Side-chain changes in an antibody Fv modelled against a Leptospira protein

The target was a phosphatidylcholine–retinol O-acyltransferase domain protein from Leptospira.

Target sequence: MEDLKYKFQQTRISGYVLKRSKGYFITHTGIFIGADESGTLWVAESQISDGVRFITLEDFCQGQKFTAEAPSLPQTEVVNRAISKIGIPYNPFYSNCQHFTNWAAHNKVESPDLQFLCALSLIGLALVLKNNQRKY

Starting Fv, with VH and VL each numbered sequentially: VH: QVQLVQSGAEVKKPGASVKVSCKAFGYTFTIGGMHWVRQAPGQGLEWVGWISLSSGITNYAQKFQGRVTMTRDTSISTAYMELSRLRSDDTAVYYCARYNTGGVKKQIWGQGTMVTVSS VL: DIQMTQSPSSVSASVGDRVTIACRASESILVFLNWYQQRPGKAPQLLIYAAEFLQSGVPSRFSGSGSGTDFTLTINSLQPEDFATYYCQQLFSPERTFGGGTKLEIK

A model of the two together, with the target as the first chain:
């Protein structure tokens, strides 16, 4: 059993949702876990090739600005929920990074970026259909 | 033993460029990033920039934007910082440092490279 | 960028004293702050990471506290080897700025 390969030191912001831009209206998110005994800061994220995994804060940020938002669930519970999903595969429609973090931090399985892109597509379709009705 | 060994001291004239090397020993080079920090004589620490050792993505302090270039050569475990259009106020000790890397139990700093800019 | 202000710029103290050094950020950096010790002629060494955790090998007389904008480094029962310059550094924004430093001198 390797349920916690690292003993994590919990900070005042362990369980917070970290966000950085991925470009083109896409936000990449992760759960801040805490520090290990070597001083490394760790994040749990859902990522295309590895699914839900641990990644260092430096590698999560890739030299970009990030923000941190408090969870609605208790911070220790959020951390435990995030860790329990290590290894779950990525799916852009049902289990992307935002689905993972919103579930862990808020108990809501949703992706605001996917919802926004779907809404834009529906608006575009509606405008095309309205334009075609004018031709009759 | 885990260490960072930097190139030797340099004396340069204003307007020239300097390239400082930082070679890593005893750990996996490509995990995490390399930070560059300088310290003018009798002054405090000043962050110059950072490079991801795996991807090569860089981030520089605004003060150095346009004059500094950070690179790395993963085949010889070496990071580089090049500073161009040198001026006398660039006289400083330049350090490389590894922050928060997996498998390394503590933060590691190079011994420093003195760069002196004088006419 | 985020400005880091250290105070005091220097402090004179005796072996056995308790010393507190302050660091203030111009905007919230959450807990992403490191403390360093630098002895004359040496590279800096990490003391405290994530505002409050001791780096391996650092004596327990060192402690860090704070979050948001206000942080402190405390040294209980100063030892002769603790007379050095101390720096804070924020790691929240991409430009990882240092404080101006605090020189701790023997009284």
């Amino acid at each position: 059993m390797e349920d916690l390969k690292y003993k994590f030191q919990q900070t005042r912001i362990s369980g917070y949702v970290l966000k950085r831009s991925k470009g083109y209206f896409i936000t990449h998110t992760g759960i801040f876990i805490g520090a290990d005994e070597s001083g490394t800061l760790w994040v749990a994220e859902s990522q295309i090739s590895d699914g839900v995994r641990f990644i260092t804060l430096e590698d999560f940020c890739q030299g970009q600005k990030f923000t941190a938002e408090a969870p609605s669930l208790p911070q220790t519970e959020v951390v435990n929920r995030a860790i329990s999903k290590i290894g779950i595969p990525y799916n852009p429609f049902y289990s992307n990074c935002q689905h993972f973090t919103n579930w862990a931090a808020h108990n809501k399985v949703e992706s605001p970026d996917l919802q926004f892109l779907c809404a834009l597509s529906l608006i575009g379709l509606a405008l095309v259909l309205k334009n075609n009705q004018r031709k009759y | 033993q885990v260490q960072l060994v930097q190139s030797g001291a340099e004396v340069k004239k204003p307007g020239a460029s300097v390239k400082v090397s930082c070679k890593a020993f005893g750990y996996t080079f490509t995990i995490g990033g390399m930070h560059w920090v300088r310290q003018a004589p009798g002054q405090g620490l000043e962050w110059v920039g950072w490079i991801s050792l795996s991807s090569g993505i860089t981030n520089y302090a605004q003060k150095f934007q346009g004059r500094v270039t950070m690179t790395r050569d993963t085949s010889i475990s070496t990071a580089y910082m090049e500073l161009s259009r040198l001026r006398s106020d660039d006289t400083a000790v330049y350090y490389c440092a590894r922050y928060n890397t997996g498998g390394v139990k503590k933060q590691i700093w190079g011994q420093g490279t003195m760069v002196t800019v004088s006419s | 960028d985020i400005q880091m202000t250290q105070s005091p710029s220097s402090v004179s103290a005796s072996v056995g004293d308790r010393v507190t050094i302050a660091c203030r950020a111009s905007e919230s950096i959450l807990v992403f702050l490191n403390w360093y010790q630098q002895r004359p002629g040496k590279a800096p060494q990490l003391l405290i990471y994530a505002a409050e955790f001791l780096q391996s090998g650092v004596p327990s007389r060192f402690s860090g506290s704070g979050s948001g904008t206000d942080f402190t480094l405390t040294i209980n029962s100063l030892q002769p080897e603790d007379f050095a310059t101390y720096y804070c550094q924020q790691l929240f924004s991409p430009e990882r700025t240092f404080g101006g430093g605090t020189k701790l001198e023997i009284k």

Every structure was computed, and every statement about binding is a prediction from the modelled interface, not a measurement.

1. The first variant combined VH Ile57Val, in CDR-H2, with VL Val31Ile, in CDR-L1. VH Ile57 had grazed target Gln62, and VL Val31 had rested on target Ile13. The variant was predicted to bind better and became the template. VH Val57 settled against Gln62, while VL Ile31 covered target Thr11 as well as Ile13. Elsewhere, the VH Gly32 backbone gained a hydrogen bond to target Asp59, and VL Ser67 met target Arg12, although VL Leu30 left Ile13. Resizing the aliphatic side chains probably improved the fit, but neither change could be credited alone.

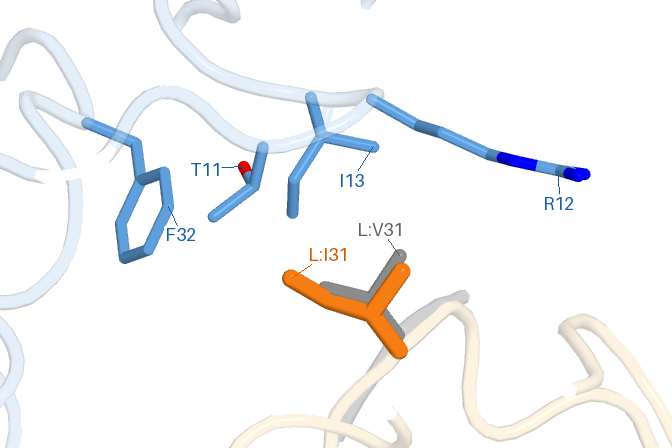
VL Val31Ile beside target Thr11, Arg12, Ile13 and Phe32, with the old side chain gray, the new one orange and target residues blue. The close-ups each come from a single predicted structure, whose polar contacts are dashed; the text follows the consensus of the predictions, so the two can differ.

2. VH Gly32Tyr/Tyr99Phe replaced the CDR-H1 glycine bonded to target Asp59 and a CDR-H3 tyrosine that brushed target Glu58. Computed binding went down, and the template was kept. Neither new ring found a stable contact, and the backbone hydrogen bond from neighbouring VH Gly33 to Glu58 also disappeared. Bulk in place of glycine may have moved the loop away from the acidic pair, although losing the tyrosine hydroxyl could also have mattered.

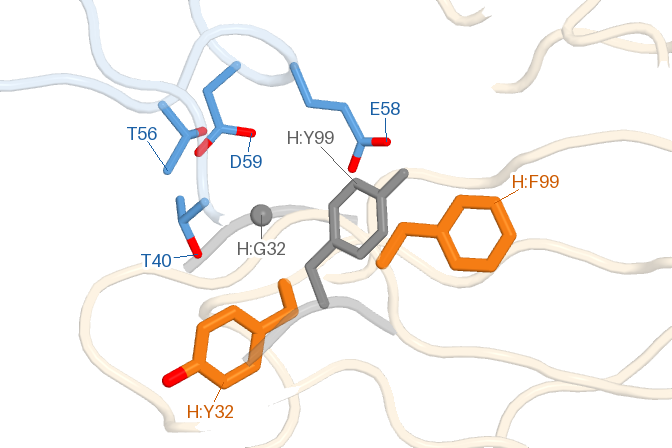
VH Gly32Tyr/Tyr99Phe with target Thr40, Thr56, Glu58 and Asp59.

3. VH Trp50Asn was paired with VL Phe53Lys. The CDR-H2 tryptophan had hydrogen-bonded to target Glu58 and lain against Glu58, Gln62 and Gly63, while the CDR-L2 phenylalanine had covered target Gln9 and Thr11. By the model, this variant was less likely to bind. VH Asn50 scarcely reached Glu58, whereas VL Lys53 kept Thr11 and bonded to the backbone of target Gln10. New salt bridges, from VL Glu52 to target Arg12 and from VL Arg96 to Glu58, apparently did not make up for the lost aromatic surface.

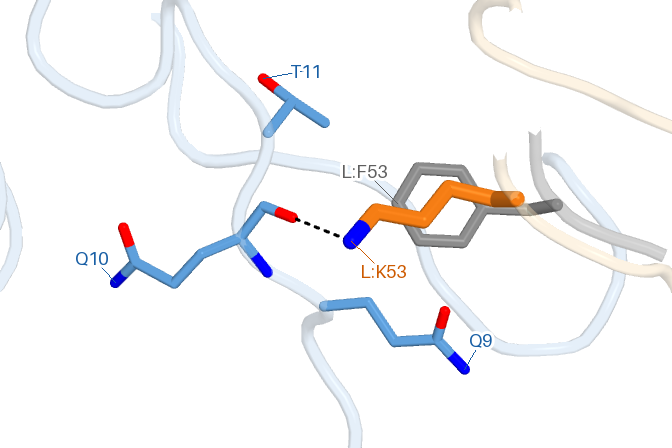
VL Phe53Lys with target Gln9, Gln10 and Thr11.

4. In VL Ile31Thr/Pro94His, the isoleucine had contacted target Thr11 and Ile13, and the CDR-L3 proline had lain along target Gly63, Gln64 and Lys65. Predicted binding was far worse. The complex could not be modelled reliably, so no contacts were available to explain the result. Polar replacements may have disturbed the packing at either site.

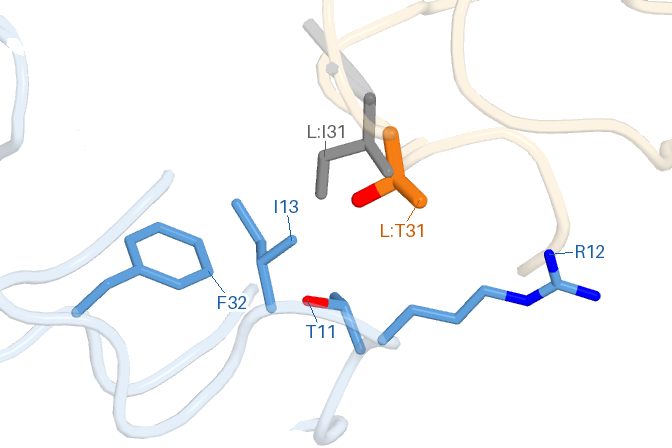
VL Ile31Thr with target Thr11, Arg12, Ile13 and Phe32.

5. VH Asn100Asp altered a CDR-H3 residue that had rested on target Ser38 and made a backbone hydrogen bond to target Thr40. Computed binding went up, and this variant became the template. The aspartate itself only skimmed Ser38, but VH Tyr99 now lay against target Gly39 and Thr40, and VH Lys105 against target Glu37. VH Gly32 lost its bond to target Asp59, and VH Trp50 its packing with target Gln62 and Gly63. The benefit therefore seemed indirect, perhaps arising from a resettling of CDR-H3 along the target loop.

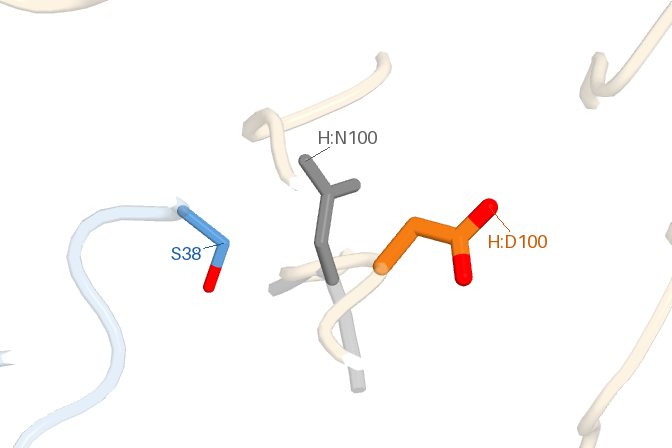
VH Asn100Asp with target Ser38.

6. VH Thr101His changed a CDR-H3 threonine that had hydrogen-bonded to target Asp36, Ser38 and Thr40 and leaned on target Trp42. Predicted binding was about the same, and the change was not retained. Histidine kept only the Thr40 bond and the Trp42 contact. Its broader ring may have offset the missing hydrogen bonds, though the contacts did not establish this.

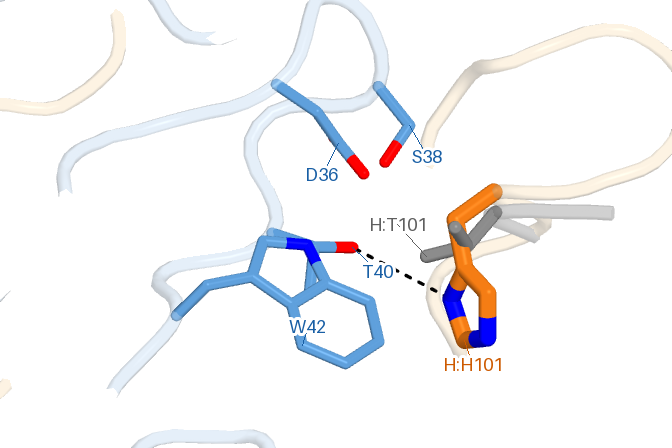
VH Thr101His with target Asp36, Ser38, Thr40 and Trp42.

7. VL Tyr49Leu replaced a framework tyrosine that had hydrogen-bonded to target Gln9 and the Asp36 backbone while contacting target Gln9, Ala35, Glu37 and Gly39. The variant was predicted to bind worse. Leucine touched only target Gly39 and Leu41, and several VH contacts rearranged. The likely cause was that a shorter aliphatic side chain could supply neither the span of the ring nor the bonds of its hydroxyl.

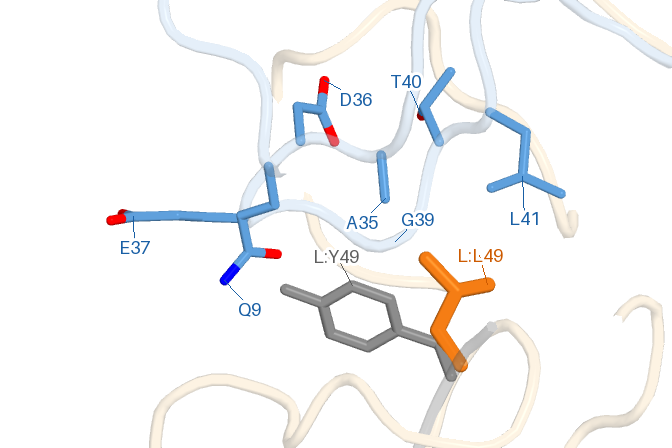
VL Tyr49Leu with target Gln9 and the segment from Ala35 to Leu41.

8. VL Tyr49Arg exchanged the same tyrosine, which had linked target Gln9 to the stretch from Ala35 to Gly39. Computed binding fell relative to the template. Arginine bonded to the Gly39 backbone and contacted target Gly39 and Leu41, but did not engage Gln9 or Asp36. Length and hydrogen-bond donors thus appeared insufficient without the geometry of tyrosine, even with a positive charge near an acidic segment.

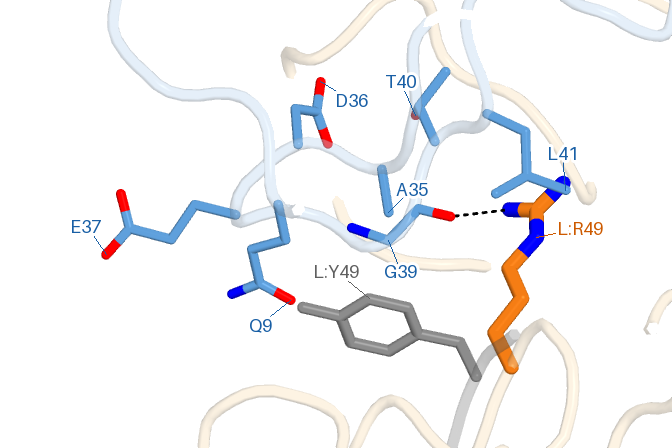
VL Tyr49Arg with target Gln9, Asp36, Glu37, Gly39 and Leu41.

9. VH Gly33Gln was combined with VL Phe32Leu. The glycine backbone had bonded to target Glu58, and the CDR-L1 phenylalanine had sat in a hydrophobic patch of target Ile13, Phe32, Leu41, Leu57 and Phe66. The model rated this variant far less likely to bind. Leucine retained only target Phe32. Glutamine touched Glu58 and bonded to target Asp59, but the hydrogen bonds to Glu58 from VH positions 33, 35 and 50 were all lost. Both an underfilled patch and crowding around Glu58 were plausible causes.

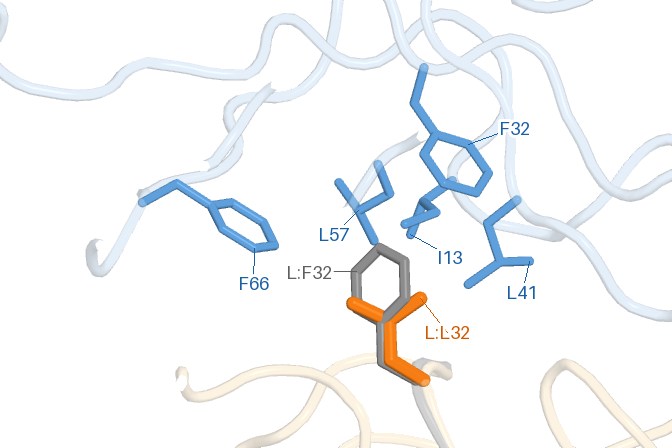
VL Phe32Leu with target Ile13, Phe32, Leu41, Leu57 and Phe66.

10. VH Gly32Leu accompanied VL Tyr49Asn. The glycine had lightly touched target Thr56, Glu58 and Asp59, and the tyrosine had held target Gln9 and the segment around Asp36. Computed binding dropped sharply. Leucine made no lasting contact, and asparagine reached only target Gly39, bonding to its backbone. Removing the tyrosine probably contributed, as in the single changes, and bulk in CDR-H1 may have added to the cost.

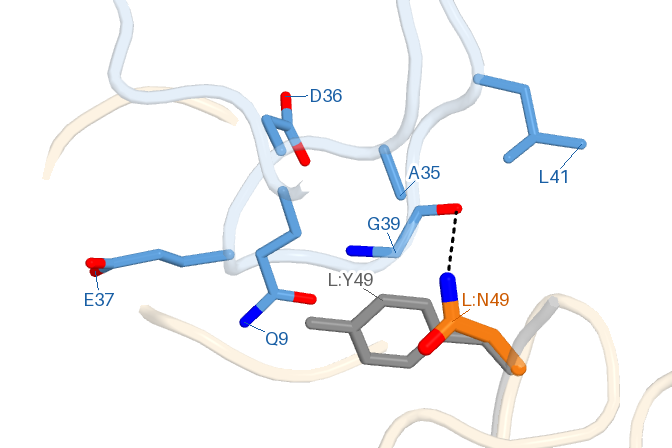
VL Tyr49Asn with target Gln9, Ala35, Asp36, Glu37, Gly39 and Leu41.

11. VH Ser54Glu changed a CDR-H2 serine in marginal contact with target Asp59. The variant was about as likely to bind, by the model, and the template stood. Glutamate brought a negative charge close to Asp59 without an evident penalty, possibly because solvent screened the repulsion at the edge of the interface.

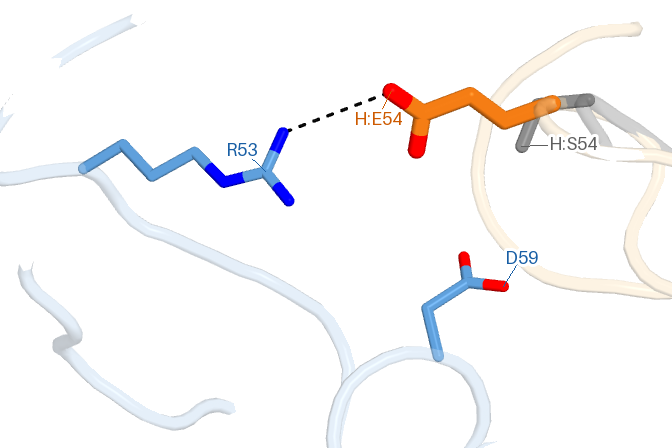
VH Ser54Glu with target Arg53 and Asp59.

12. In VH Gly32Met/Lys106Val, the glycine had grazed target Thr56, Glu58 and Asp59, and the CDR-H3 lysine had grazed target Ser38. The variant was predicted to bind much worse. Neither replacement held a steady contact, and the Fv shifted on the target, losing the packing of VH His35 on Glu58, the bond from VH Ser52 to Asp59 and the contact of VH Val57 with target Gln62. This again suggested little room at VH position 32, although removing a positive charge near an acidic loop may also have contributed.

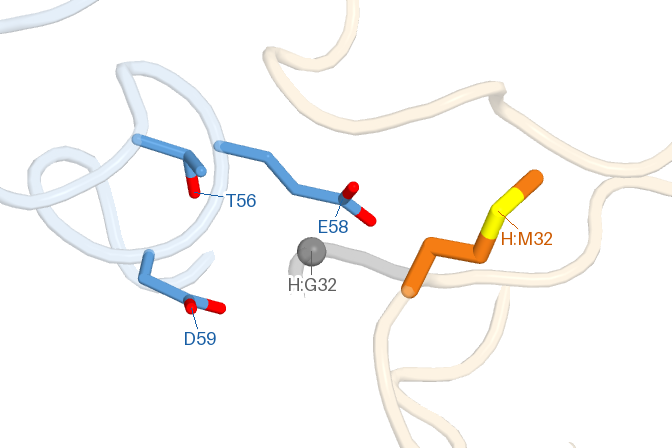
VH Gly32Met with target Thr56, Glu58 and Asp59.

13. VH Tyr99Asp was made together with VL Phe92Leu. The tyrosine had covered target Gly39 and Thr40, and the CDR-L3 phenylalanine had met target Phe66. A large fall in computed binding followed. Leucine still touched Phe66 and added target Lys65, which also gained a salt bridge from VL Glu27. Aspartate, however, gave up the packing of the ring and lay near target Glu58. Lost packing and charge repulsion were likely explanations, but the two changes were not separated.

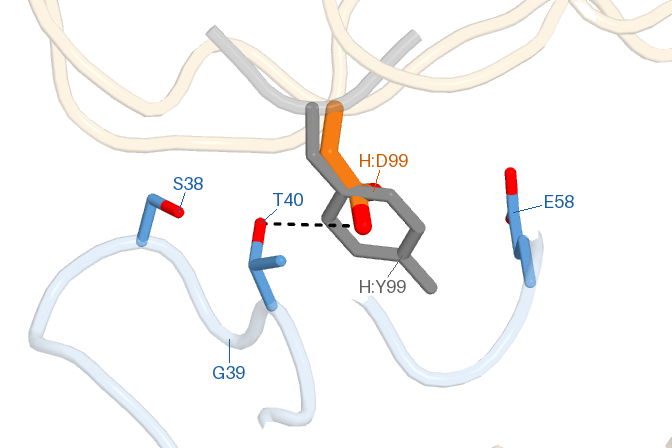
VH Tyr99Asp with target Ser38, Gly39, Thr40 and Glu58.

14. VH Ile31Gln replaced a CDR-H1 isoleucine that had rested on target Trp42. Computed binding was essentially unchanged, and the template was retained. Glutamine lay against target Thr56 instead, VH Gly32 regained its bond to target Asp59, and VL Leu30 lost contact with target Ile13. These gains and losses appeared to cancel.

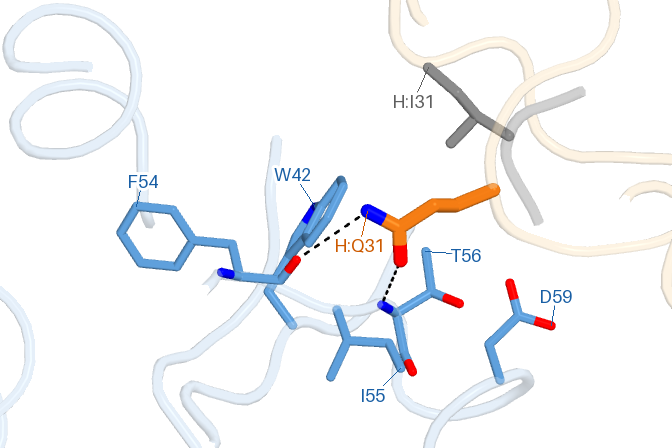
VH Ile31Gln with target Trp42, Phe54, Ile55, Thr56 and Asp59.

The best design was variant 5, which carried VH Ile57Val/Asn100Asp and VL Val31Ile. It was predicted to bind far better than the starting Fv, and its interface was modelled with confidence.

Final sequence: VH: QVQLVQSGAEVKKPGASVKVSCKAFGYTFTIGGMHWVRQAPGQGLEWVGWISLSSGVTNYAQKFQGRVTMTRDTSISTAYMELSRLRSDDTAVYYCARYDTGGVKKQIWGQGTMVTVSS VL: DIQMTQSPSSVSASVGDRVTIACRASESILIFLNWYQQRPGKAPQLLIYAAEFLQSGVPSRFSGSGSGTDFTLTINSLQPEDFATYYCQQLFSPERTFGGGTKLEIK

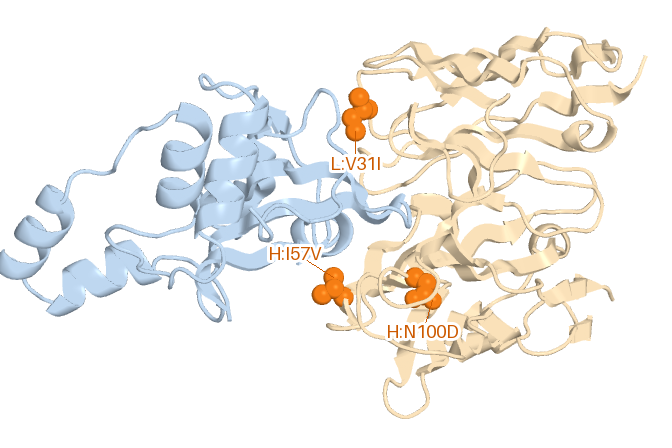
The final complex, with the target pale blue, the Fv pale orange and the side chains that differ from the start as orange spheres.

Overall, the predictions favored an aromatic ring at VL position 32 for the hydrophobic patch around target Ile13, Leu41 and Phe66, flanked by nonpolar VL Ile31, Phe92 and Pro94. They favored tyrosine at VL position 49, where it both packed and hydrogen-bonded. Around target Glu58, they favored glycines at VH positions 32 and 33, with VH His35 and Trp50 as hydrogen-bond donors and VH Val57 beside target Gln62. Along the target segment from Asp36 to Trp42, the preferred CDR-H3 combined Tyr99, Asp100 and Lys105 with threonine or histidine at position 101. Of these preferences, only those for VL Tyr49 and VH Asp100 were isolated by single changes; the rest were inferred from paired changes or modelled contacts.

VH positions 31 and 54 each tolerated the polar replacement tried. The predictions disfavored variants that added bulk at the CDR-H1 glycines or exchanged interface aromatics for non-aromatic residues, even when new salt bridges formed. The predicted effect of an acidic residue seemed to depend on its site: it was favorable at VH position 100, neutral at 54, and part of a strongly disfavored pair at 99, beside target Glu58.